Substitutions in a minibinder against antibiotic biosynthesis monooxygenase

The target was antibiotic biosynthesis monooxygenase from a Flavobacteriales bacterium. Its binding site consisted mostly of beta strands and mixed hydrophobic side chains with polar and charged ones. All structures and outcomes described here were predicted by computation, not measured in experiments.

Target sequence: MTTTRQHGEMYWALGCAPEPPYYASIFSTLKMAHRPGYAEMDEATMKAAAEQDGYLGHQVVHDGDRTIFISYWRDMEAIRAWGAHDLHMQAKAKGRSGWYAWYRSEIVRVEHAAELSR

Starting binder sequence: GKYTLRIEIGRPLNGDDERPAVIVILYDENGNPKGRKIYTDKNDVSFYFPFEELTDEDLEEALSKL

Predicted starting complex, target first:
Amino acid sequence: MTTTRQHGEMYWALGCAPEPPYYASIFSTLKMAHRPGYAEMDEATMKAAAEQDGYLGHQVVHDGDRTIFISYWRDMEAIRAWGAHDLHMQAKAKGRSGWYAWYRSEIVRVEHAAELSR
Amino acid sequence: GKYTLRIEIGRPLNGDDERPAVIVILYDENGNPKGRKIYTDKNDVSFYFPFEELTDEDLEEALSKL
């Protein structure tokens, strides 16, 4: 059974999660039903992020119109450079004007990580 | 196993809160994320996905490994 509606994408540029510390930029959204151009810009923005110096990976989880997107970065300089990137700024401006009913952007320095498998 | 639980503990940098940010991620057996809970501010509740497969005991065990 496919569960793609409740799952997303996980990608680590080096093949596995990095050792802390590293930085997570967390972008949470509830999208408007009518959002012209969103899919194309979202794809373009993700590709551009993966080309930036300091990019370590990302995760995305979708549930209907809700999305949590986390990008992972080596340091704050990389996050700030991505925040100032022209394409990313265009995407943010379009999002503010029509794609999101609600959004939140959060930056976290990850200090510890643990895993449990069942 | 059916899933992997990953917990990341970190310090929010744009909220200036005493409490750590806690990111709880559940992956299926192929490594695809199934859901997340994120706690980044004591006065805010971040966006959630339900984890029907995750028990309180599993969460407590994973936290004890930090």

The 66-residue binder laid its first strand along the target's C-terminal stretch, making backbone hydrogen bonds from target R109 to R118. Its second and third strands and nearby loops covered target I26, Q59, V61 and I68, while its helix met target L116 and R118. Each trial made one substitution in the baseline, meaning the best design so far.

Trial 1. The P33Y variant was predicted to perform worse than the baseline. The proline, in a binder loop, had rested against target E9, M10 and V61. The variant could not be placed reliably, so its contacts were unknown. Proline restricts the backbone, and losing it may have loosened the loop.

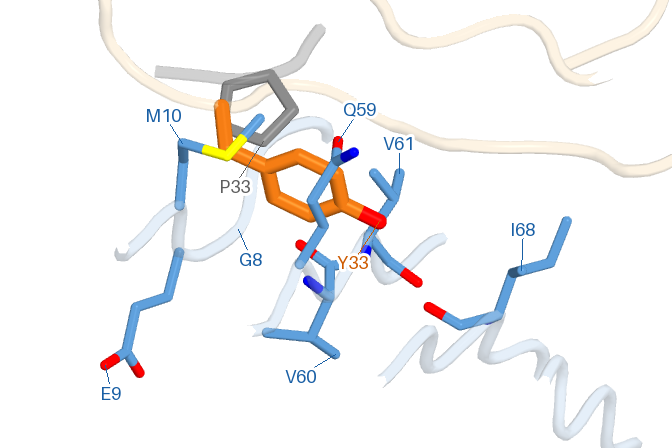
P33Y overlaid on the baseline pose, with the old side chain gray, the new one orange and target residues, including E9, M10 and V61, blue. Here and below, any dashes link polar atoms that lie close in one sampled model; only those that persist from model to model count as bonds in the text.

Trial 2. D58P was a predicted loss for binding. From the binder's helix, the aspartate had formed a salt bridge with target R118. No dependable pose emerged with proline, which carries no charge and lacks the backbone NH that helices use for hydrogen bonding. Either change could have contributed.

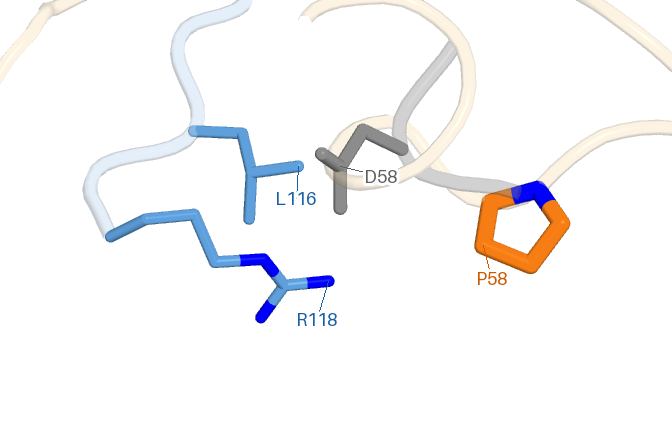
D58P overlaid on the baseline pose, beside target L116 and R118.

Trial 3. For L66A, the prediction was reduced binding. Leucine, the binder's last residue, had lain against target H112, A113 and A114. The variant's placement was uncertain, but alanine's lone methyl group was plausibly too small to cover that surface.

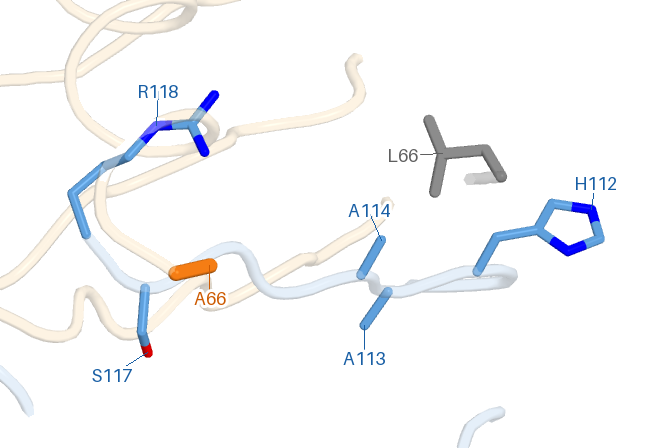
L66A overlaid on the baseline pose, near target H112, A113 and A114.

Trial 4. P33V was expected to compromise binding. The model could not establish whether valine kept the loop's contacts with target E9, M10 and V61. Since both a large aromatic and a compact aliphatic replacement fared worse, proline's backbone shape probably mattered more than its size.

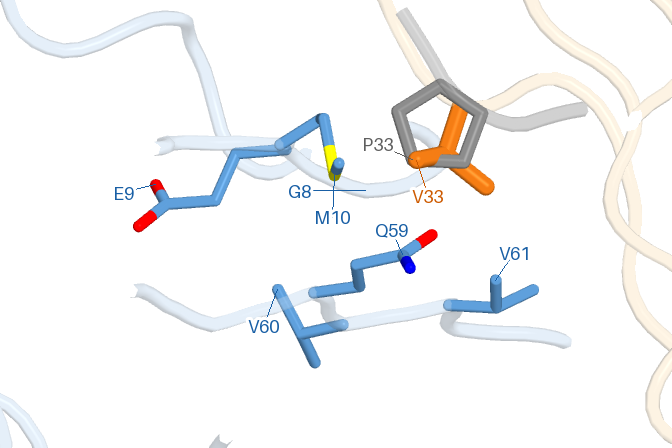
P33V with target E9, M10 and V61.

Trial 5. Against the target, the modelled E8Y variant did worse than the baseline. This first-strand glutamate had hydrogen-bonded to target Y22 and Y72 and touched target V110. Tyrosine gave no trustworthy pose. A carboxylate can accept hydrogen bonds from two hydroxyls at once, an arrangement the bulky phenol may have been unable to reproduce.

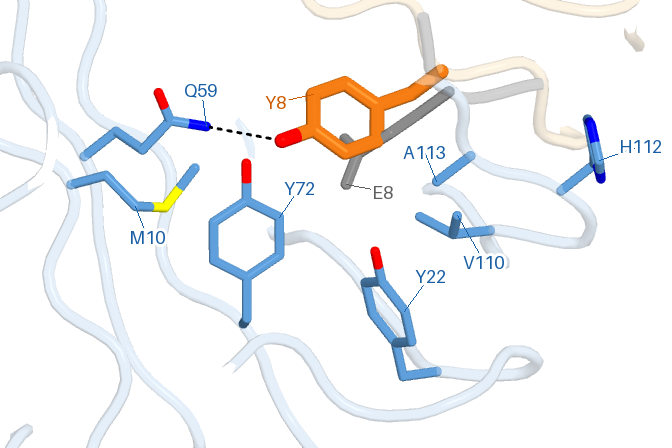
E8Y with target Y22, Y72 and V110.

Trial 6. R11E was a computed loss for binding. The first-strand arginine had shared a backbone hydrogen bond with target R109, sitting near its like charge, and formed a salt bridge with target E111. The variant's contacts remained unresolved. Reversing the charge might have eased one repulsion while creating another with target E111.

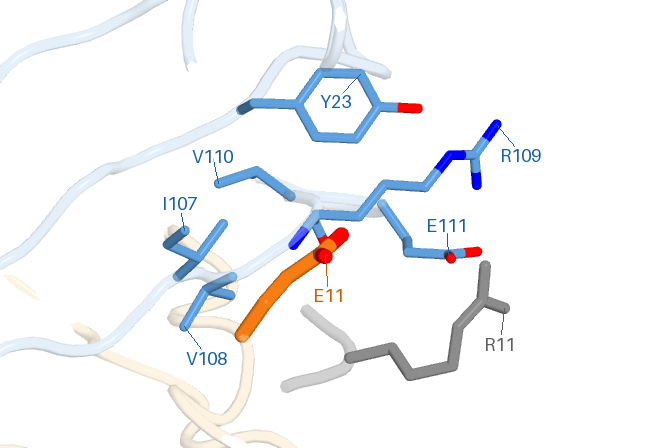
R11E overlaid on the baseline pose, near target R109 and E111.

Trial 7. The prediction for I25V was weaker binding. Isoleucine on the binder's second strand had leaned against target Q59, and the variant could not be positioned with confidence. Valine suits strands too, so the missing carbon may have mattered for packing, either against the target or within the binder.

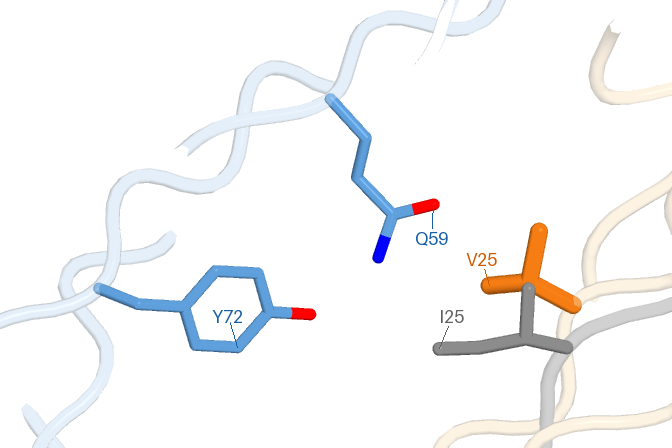
I25V with target Q59 and Y72.

Trial 8. R36V was expected to improve binding greatly, and it became the baseline. On the binder's third strand, arginine had hydrogen-bonded to target Q59 and lain across target V61, I68 and I70. Valine touched only V61 and I68 of these. This largely hydrophobic patch probably preferred a compact, strand-favoring side chain to a long one whose charge is costly to bury. Elsewhere, binder I23 gained contact with target V108, while the losses included the salt bridge from binder R11 to target E111.

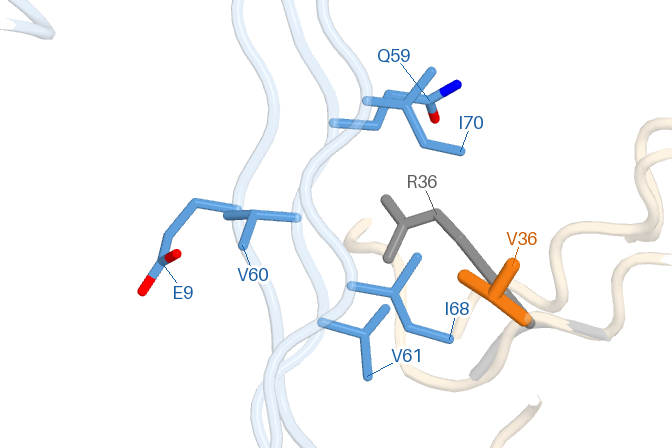
R36V with target Q59, V61, I68 and I70.

Trial 9. The K2Y variant was predicted to perform on par with the baseline and was not kept. At the start of the first strand, lysine and tyrosine both rested against target R118, suggesting that either could supply this contact. Small shifts elsewhere, including a new contact between binder F47 and target T29, brought no clear net benefit.

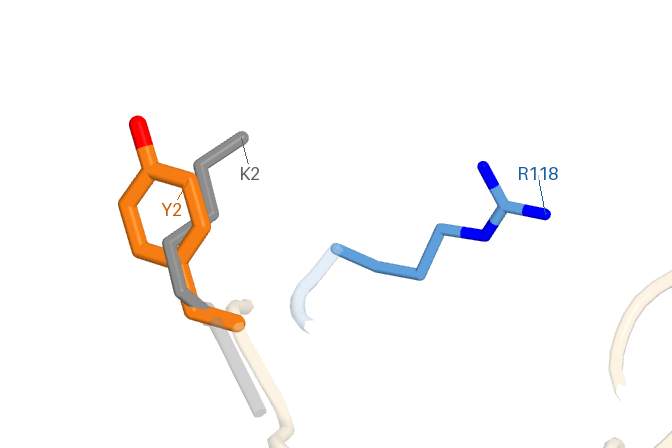
K2Y with target R118.

Trial 10. Y3Q was neutral for predicted binding, so the baseline stood. Glutamine kept the first strand's backbone hydrogen bond with target R118 but gave up tyrosine's packing against that residue, while binder I38 gained contact with target I68. The ring appeared dispensable, perhaps because strand pairing relies on main-chain atoms.

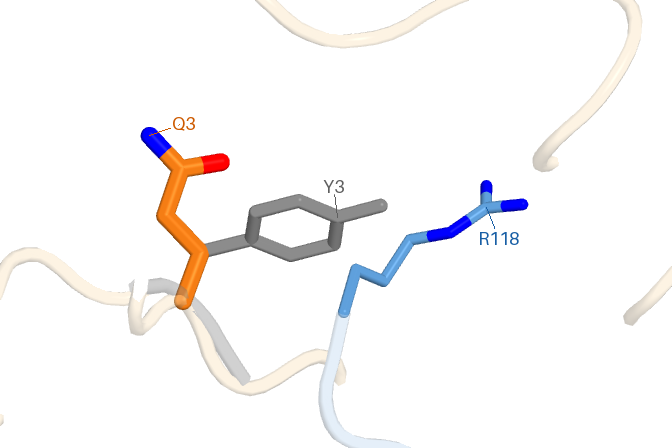
Y3Q with target R118.

Trial 11. For L66Y, the prediction was enhanced binding, and it joined R36V in the baseline. Where the terminal leucine had touched target H112, A113 and A114, tyrosine lay against target E111 and H112 and hydrogen-bonded to that glutamate. Read alongside L66A, this suggested that the position rewarded a large side chain, especially one with a polar tip. Binder L5, I9 and I38 also gained packing, while binder L13 and N14 lost contacts, so the benefit may not have been purely local.

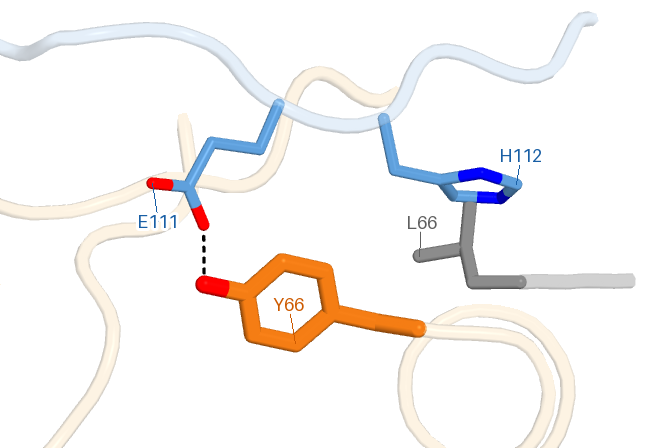
L66Y with target E111 and H112, the earlier binder overlaid on the new pose.

Trial 12. K34G was expected to impair binding. The third-strand lysine had only grazed target Q6 and V61, and glycine still brushed the latter, so direct contacts explained little. Glycine's flexibility may have destabilized the binder's sheet. Farther away, binder T4 lost its hydrogen bond to target S117, and binder L5 its packing against target L116.

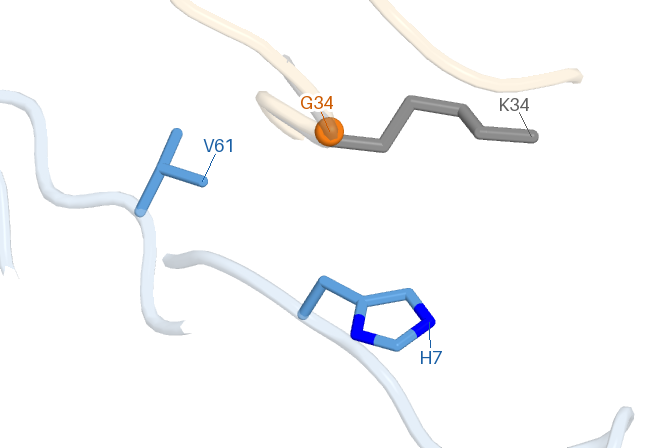
K34G with target H7 and V61.

Trial 13. The modelled I23P variant performed far worse than the baseline. Isoleucine on the second strand had touched both target I26 and V108, whereas proline reached only the former. Proline also lacks a backbone hydrogen-bond donor and fits poorly within a sheet, so distortion of the strand probably added to the lost hydrophobic contact.

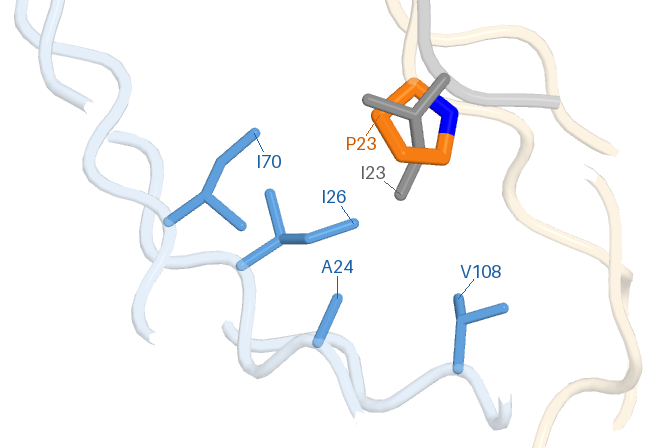
I23P with target I26 and V108.

Trial 14. E8F was a predicted loss for binding. Phenylalanine settled against target W12, Y72 and V110 but could not make glutamate's hydrogen bonds to target Y22 and Y72. Nearby, binder R6 lost its own hydrogen bonds to target Y22 and the target P18 backbone. Together with E8Y, this suggested that an aromatic ring was a poor exchange for the polar network.

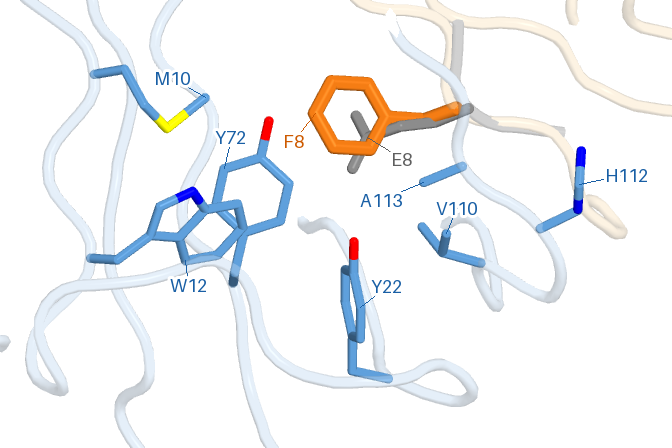
E8F with target W12, Y22, Y72 and V110.

Trial 15. The prediction for I38V was essentially unchanged binding, and isoleucine stayed. On the third strand, valine kept the contact with target I26 but no longer reached target I68. That loss may have been tolerable because binder V36, F47 and F49 also covered that residue.

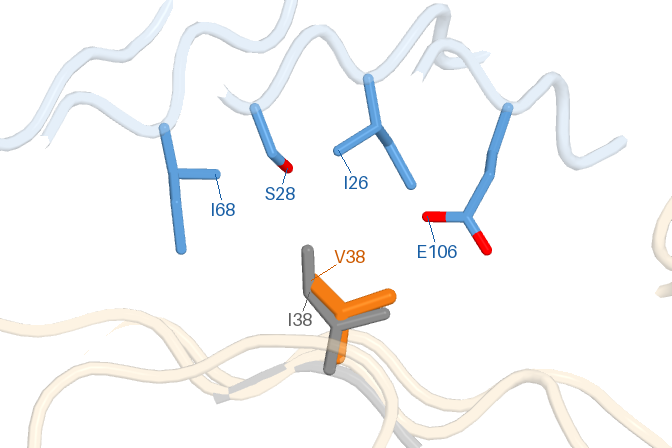
I38V with target I26 and I68.

Trial 16. V45A was expected to leave binding about the same and was not carried forward. Neither side chain at this binder loop position made a persistent contact with the target, which fitted the outcome. Binder R6 lost its hydrogen bond to the target P18 backbone without evident cost.

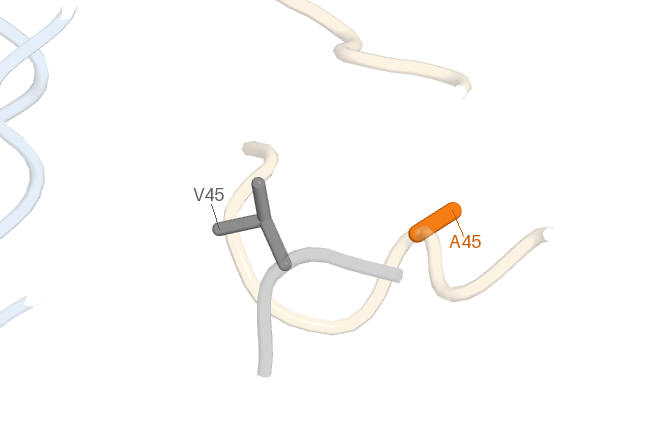
V45A, the earlier binder overlaid on the new pose, with no target residue near enough to draw.

Trial 17. The I7L variant was predicted to perform on par with the baseline, which was retained. Leucine preserved the first strand's backbone hydrogen bond with target A114 and added packing against target L116, while binder R6 lost its bond to target P18. An extra hydrophobic contact therefore did not guarantee a better prediction.

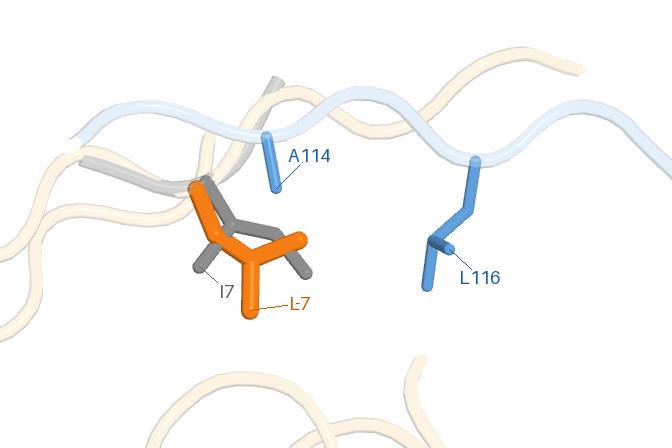
I7L with target A114 and L116.

The best design overall was R36V/L66Y, which had a confidently modelled interface and was predicted to bind far better than the starting design.

Final binder sequence: GKYTLRIEIGRPLNGDDERPAVIVILYDENGNPKGVKIYTDKNDVSFYFPFEELTDEDLEEALSKY

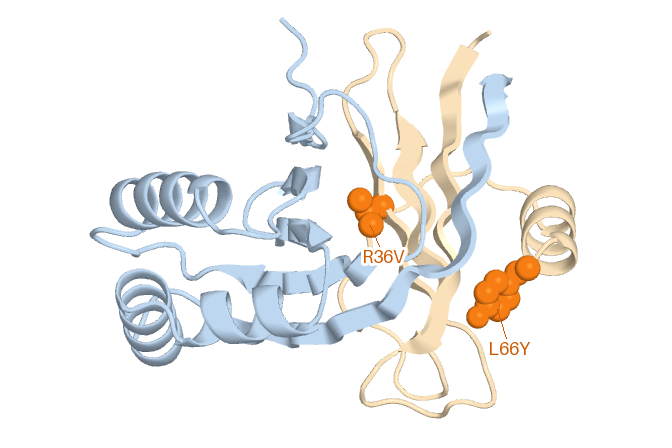
The whole final complex, with the target pale blue, the binder pale orange and the substituted side chains V36 and Y66 as orange spheres.

Taken together, the predictions favored a binder that paired its first strand with the target's C-terminal strand and covered the neighboring hydrophobic surface with nonpolar side chains. Binder V36 suited target V61 and I68, and binder I23 spanned target I26 and V108. Binder L13, F47 and F49 also packed extensively but were never varied. Polar groups were favored where they had partners, with binder E8 meeting target Y22 and Y72, and binder Y66 meeting target E111. Binder R11, I25, P33, K34 and D58 were each preferred to the replacements tried, whereas binder positions 2, 3, 7, 38 and 45 tolerated theirs.

In the binder, the predictions argued against arginine at position 36, aromatic rings at 8, charge reversal at 11, smaller side chains at 25 or 66, and replacing the loop proline at 33. They also disfavored residues likely to unsettle regular secondary structure, namely proline at 23 or 58 and glycine at 34.